# Reshaping a minibinder interface on a bacterial ASCH domain-containing protein

Target sequence: MEEQSQIYLDTYLSSLSESERKKYQSFSSDYFCADEHNANLCAELIRIGQKTATCSLNYWYESDEEPMPTVGHLLVVVDWNGKPICIVEIDSVEKCKYSEVTAEFAYAEGEGDRSLKWWRKAHWDFFAKECIELGIEPNENMVLVLERFHVVHQ

Starting minibinder, 67 residues: MSELFKQALEALKKLPELRKKMSPEEYRRYIQEQLAAYVREDPAFANIAVRLRRRILSEEERRAAEQ

The site on this ASCH domain-containing protein has an aromatic framework interspersed with acidic side chains. The binder's second helix lies against target Y31 and W80 and reaches E2. Its third helix runs past target D30 and C33, across W60 and E66, and alongside a helix carrying F126, K129, E130 and E133.

Every structure and every statement about binding here comes from computational prediction, not from experiment. Mutations are in the binder, and each is compared with the working design, the best so far, which at first is the starting sequence.

## Round 1: R53M

R53M is predicted to weaken binding. In the third helix, R53 forms a salt bridge with target D30, hydrogen bonds to the backbone of Y31 and C33, and rests against Y31. Methionine offers a long, flexible chain but no charge or hydrogen-bond donor, which probably explains the loss. The mutant cannot be placed reliably on the target, so its own contacts are unknown.

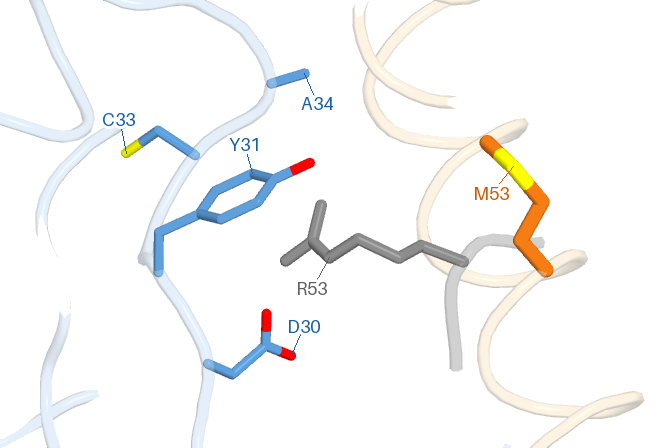
R53M beside target D30, Y31, C33 and A34, with the old side chain in gray, the new one in orange and target residues in blue. Only one of the repeated predictions is pictured each time, with dashes for its possible hydrogen bonds; the text counts only contacts that most of the models share.

## Round 2: R28H

Predicted affinity is lower with R28H. From the second helix, R28 lies against target E2 and pairs with its carboxylate. Histidine is shorter and mostly neutral, so it is unlikely to keep that salt bridge, though the modelled complex is too uncertain to confirm this.

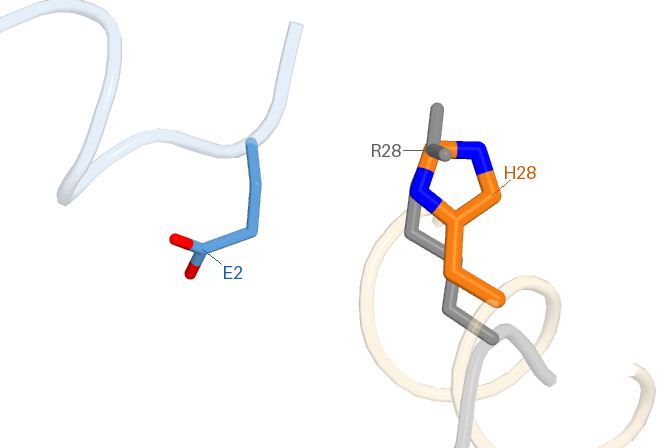
R28H shown with target E2.

## Round 3: Q32M

Q32M is predicted to destabilize the complex severely. One turn further along the second helix, Q32 sits against target Y31 and W80 and hydrogen bonds to the W80 backbone. No dependable binding mode emerges for the mutant. Since methionine is close to glutamine in size, I would suspect the loss of a polar group able to hydrogen bond among these aromatics.

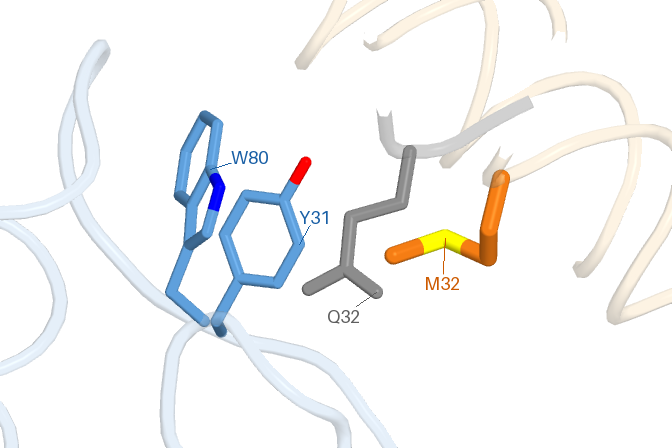
Q32M next to target Y31 and W80.

## Round 4: I48G

With I48G, predicted affinity is much lower. I48, in the third helix, nestles against target W60 and E133. Glycine removes the entire side chain and also tends to loosen a helix. Either effect could be responsible, and the prediction yields no settled complex to distinguish them.

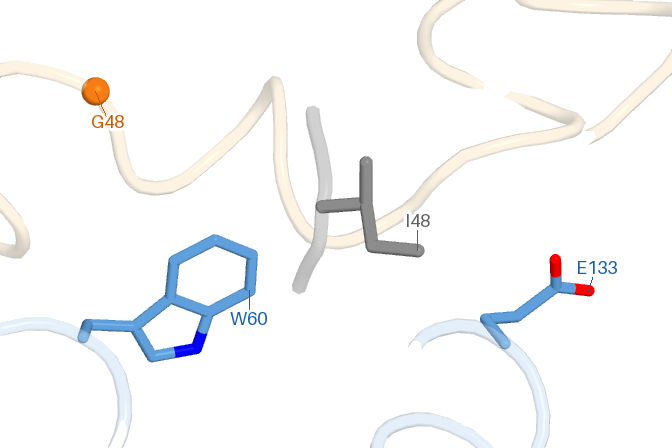
I48G laid onto the earlier design's pose, with target W60 and E133.

## Round 5: R51L

R51L is predicted to weaken binding greatly. R51 extends from the third helix over target W60, with a hydrogen bond to S56 and a salt bridge to E66. Leucine can make neither polar interaction, but it also changes the shape, putting a short, branched group where a long, slender chain lay. The mutant's placement is uncertain, and this round alone cannot separate shape from charge.

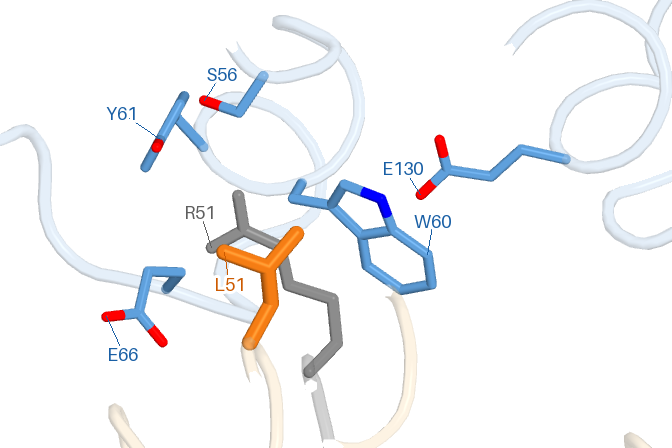
R51L among target S56, W60, Y61, E66 and E130.

## Round 6: R53K

Predicted affinity is lower for R53K too, and the model does not settle on a clear arrangement. Lysine keeps the positive charge facing target D30, so charge alone appears insufficient. Arginine's flat guanidinium spreads its donors over three nitrogens, letting it engage D30 and the Y31 and C33 backbone together. A single amino group would struggle to do all that.

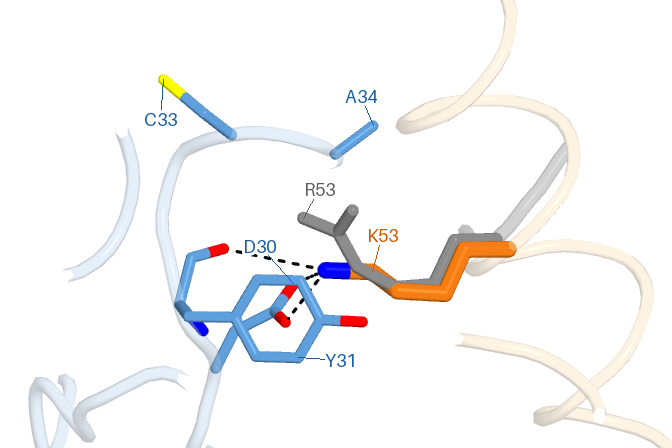
R53K with target D30, Y31, C33 and A34.

## Round 7: N47L

N47L brings a steep fall in predicted affinity. N47, in the third helix, touches target F126 and E130 and hydrogen bonds to E130. Leucine might seem a good neighbour for phenylalanine, but it would leave the glutamate without this partner, next to a nonpolar group. That is a plausible cost, although there is no trustworthy mutant structure to check it against.

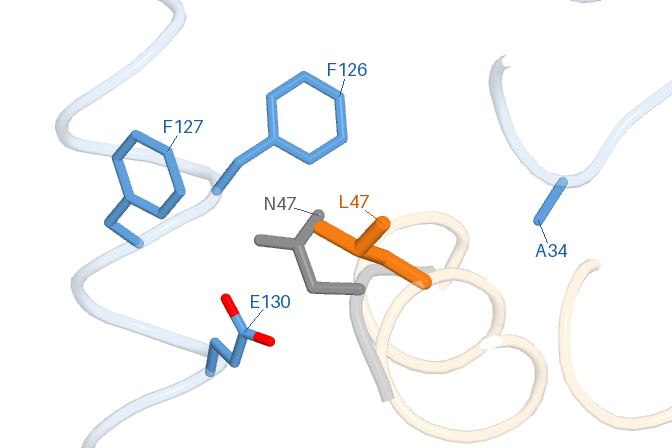
N47L near target A34, F126, F127 and E130.

## Round 8: I48S

I48S is predicted to destabilize the complex markedly, leaving the binder's position unresolved. Serine is small and polar, and could cover little of the surface that isoleucine occupies on target W60 and E133. Together with the glycine result, this suggests that the nonpolar bulk of I48 matters.

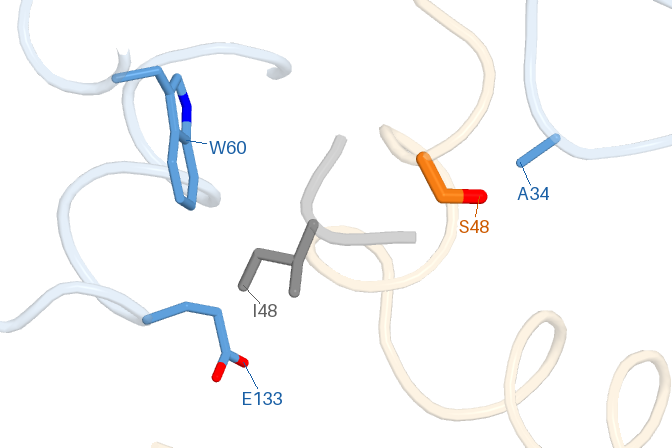
I48S superimposed on the earlier design's pose, with target A34, W60 and E133.

## Round 9: R53I

The model predicts weaker binding for R53I. Isoleucine could in principle lean on target Y31, but its side chain has nothing to offer D30 or the backbone groups that arginine binds. As with methionine, no reliable complex results, and hydrophobic contact seems a poor replacement for this polar network.

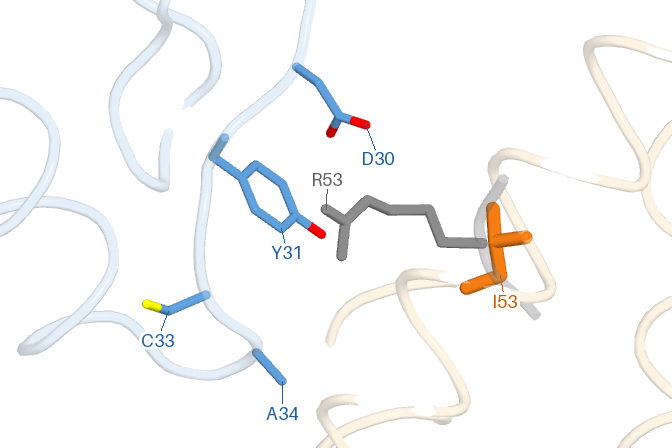
R53I alongside target D30, Y31, C33 and A34.

## Round 10: I48Q

Predicted affinity is far lower with I48Q. Glutamine retains a sizeable side chain and suits a helix, yet it too gives no credible binding mode. Size and helix stability are therefore unlikely to be the whole story. The simplest reading of all three substitutions is that target W60 favors a compact hydrocarbon partner at binder position 48.

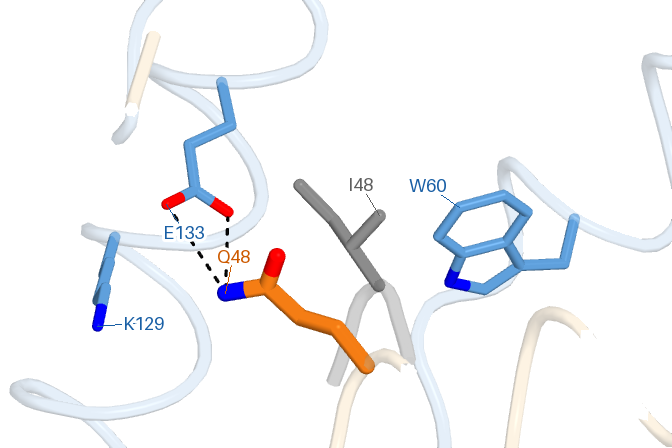
I48Q with target W60, K129 and E133.

## Round 11: Q32I

Q32I is predicted to weaken binding, though less drastically than Q32M. Like methionine, isoleucine gives up the side-chain hydrogen bonding that glutamine brings to the target's Y31 and W80 patch. Neither mutant has a well-defined complex, so the contacts cannot explain the difference between them.

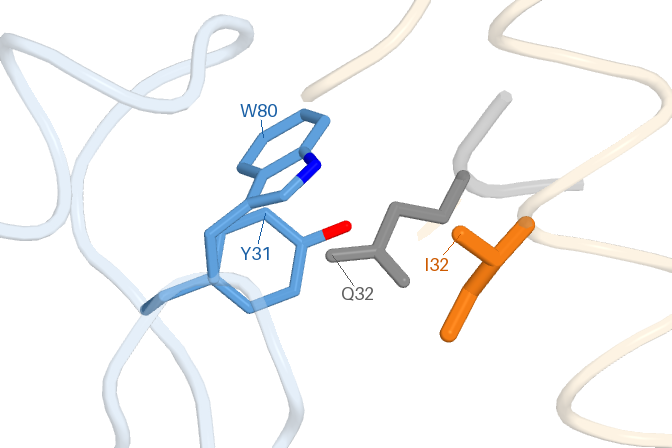
Q32I beside target Y31 and W80.

## Round 12: A49M

A large drop in predicted affinity follows A49M. A49, in the third helix, only grazes target A34, which might suggest room to grow. Methionine may instead crowd the target or disturb the binder's own packing. With the mutant's placement in doubt, the cause remains open.

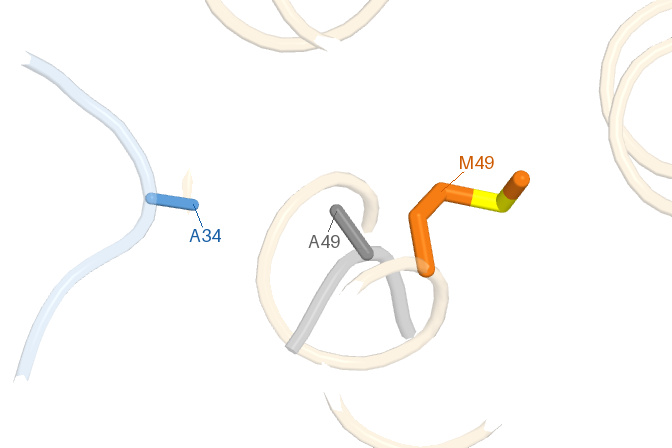
A49M shown with target A34.

## Round 13: D42M

D42M is predicted to weaken binding sharply. D42 lies in the loop before the third helix, close to the like charge of target E133, so removing it looks attractive. The interface contacts do not explain the result, and the mutant has no reliable docked structure. Aspartates just ahead of a helix often cap it, so this one may support the binder's fold.

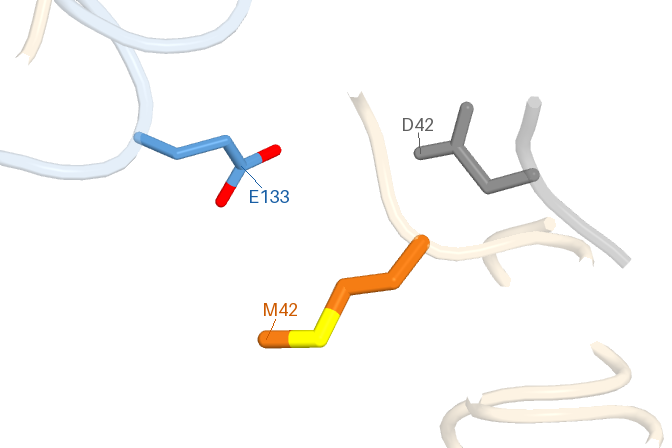
D42M laid onto the earlier design's pose, near target E133.

## Round 14: Q32H

Q32H is predicted to strengthen binding greatly. H32 keeps glutamine's contacts with target Y31 and W80, but exchanges the hydrogen bond to the W80 backbone for one to Y31. Elsewhere, binder R53 now also packs against target D30.

Histidine combines a flat ring, suited to aromatic neighbours, with nitrogens that can hydrogen bond. Methionine and isoleucine have neither feature, which may account for the contrast. Q32H is carried forward as the working design.

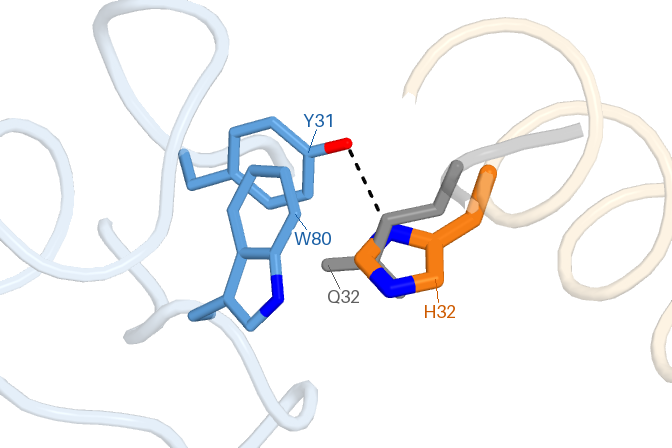
Q32H with target Y31 and W80.

## Round 15: R53Y

On the Q32H background, predicted affinity is much lower with R53Y. In the working design, R53 lies against target D30 and Y31, with a salt bridge to the first and a hydrogen bond to the second. Tyrosine has a ring and a hydroxyl, but it is rigid and uncharged, and probably cannot reproduce that arrangement. No convincing complex is predicted, and arginine stays.

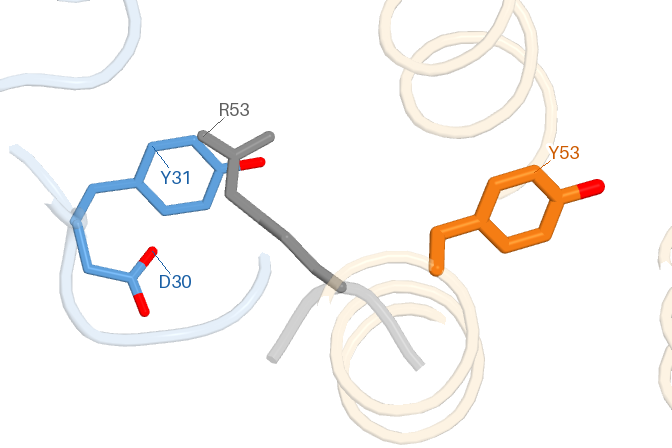
R53Y next to target D30 and Y31.

## Round 16: R55A

R55A is predicted to destabilize the complex substantially. In the working design, R55 reaches from the third helix to lie along target E65 and form a salt bridge with it. Alanine suits the helix but removes both reach and charge. The mutant's binding mode is unclear, but losing that link to an acidic loop is the likely cost.

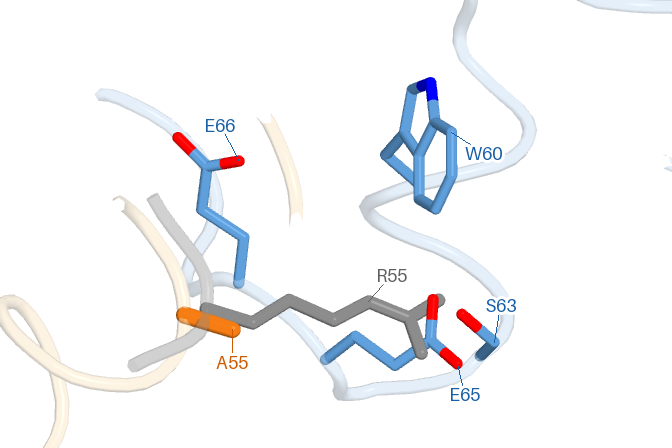
R55A with target W60, S63, E65 and E66.

## Round 17: R51M

Predicted affinity is higher with R51M. In the working design, R51 lies on target W60, hydrogen bonds to Y61 and pairs with E66. M51 gives up both polar interactions and packs against S56, W60 and Y61. The binder's N-terminal end adjusts as well: F5 shifts from target E133 to W60, while S2 now packs against E133 and its backbone hydrogen bond to that residue becomes backbone to backbone.

The E66 salt bridge thus appears dispensable. Leucine's poor result in round 5 may reflect shape, since unbranched methionine can follow the aromatic surface much as arginine's chain does. Leucine was tried without H32, however, so the comparison is imperfect. R51M is kept.

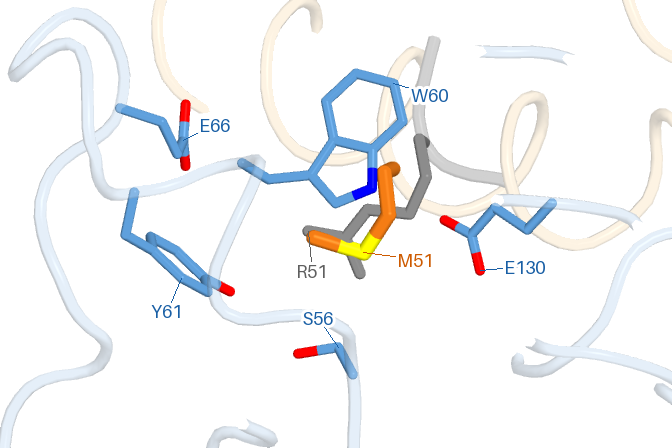
R51M among target S56, W60, Y61, E66 and E130.

## The final design

The best design overall is Q32H/R51M. Its interface is modelled with confidence, and its predicted affinity is much higher than that of the starting sequence.

Final sequence: MSELFKQALEALKKLPELRKKMSPEEYRRYIHEQLAAYVREDPAFANIAVMLRRRILSEEERRAAEQ

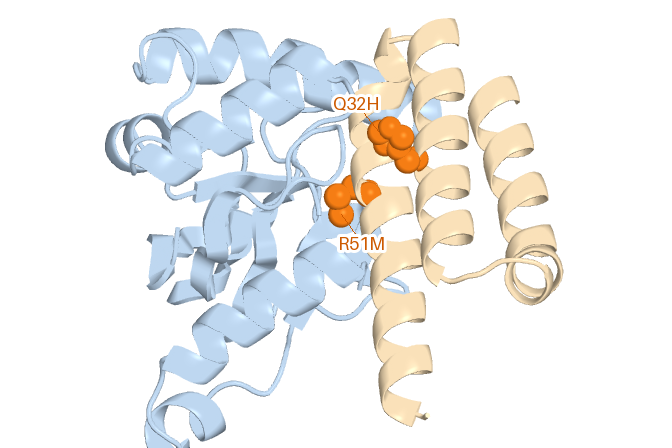
The whole final complex, with the target in pale blue, the binder in pale orange and the side chains that differ from the start as orange spheres.

## What this target wants from a binder

The predictions favor matching each aromatic patch on its own terms. Against target Y31 and W80, binder position 32 does best with histidine, a ring that can also hydrogen bond. Around target W60, they favor compact, hydrophobic isoleucine at 48 and flexible, unbranched methionine at 51. Binder F5 and L52 also touch W60 in the final model, though neither was varied.

Around these patches, the predictions favor keeping the polar contacts: binder R53 for target D30 and the Y31 and C33 backbone, N47 for E130, and R55 for E65. Arginine is also preferred to histidine at 28, where in the final model it lies against target E2 and hydrogen bonds to S29.

They argue against methionine or isoleucine at 32, leucine at 47 or 51, small or polar residues at 48, and replacing R53, even with lysine. Methionine is also disfavored at both A49 and D42, so an apparent gap or an awkward charge pair is not enough reason to add a hydrophobic side chain.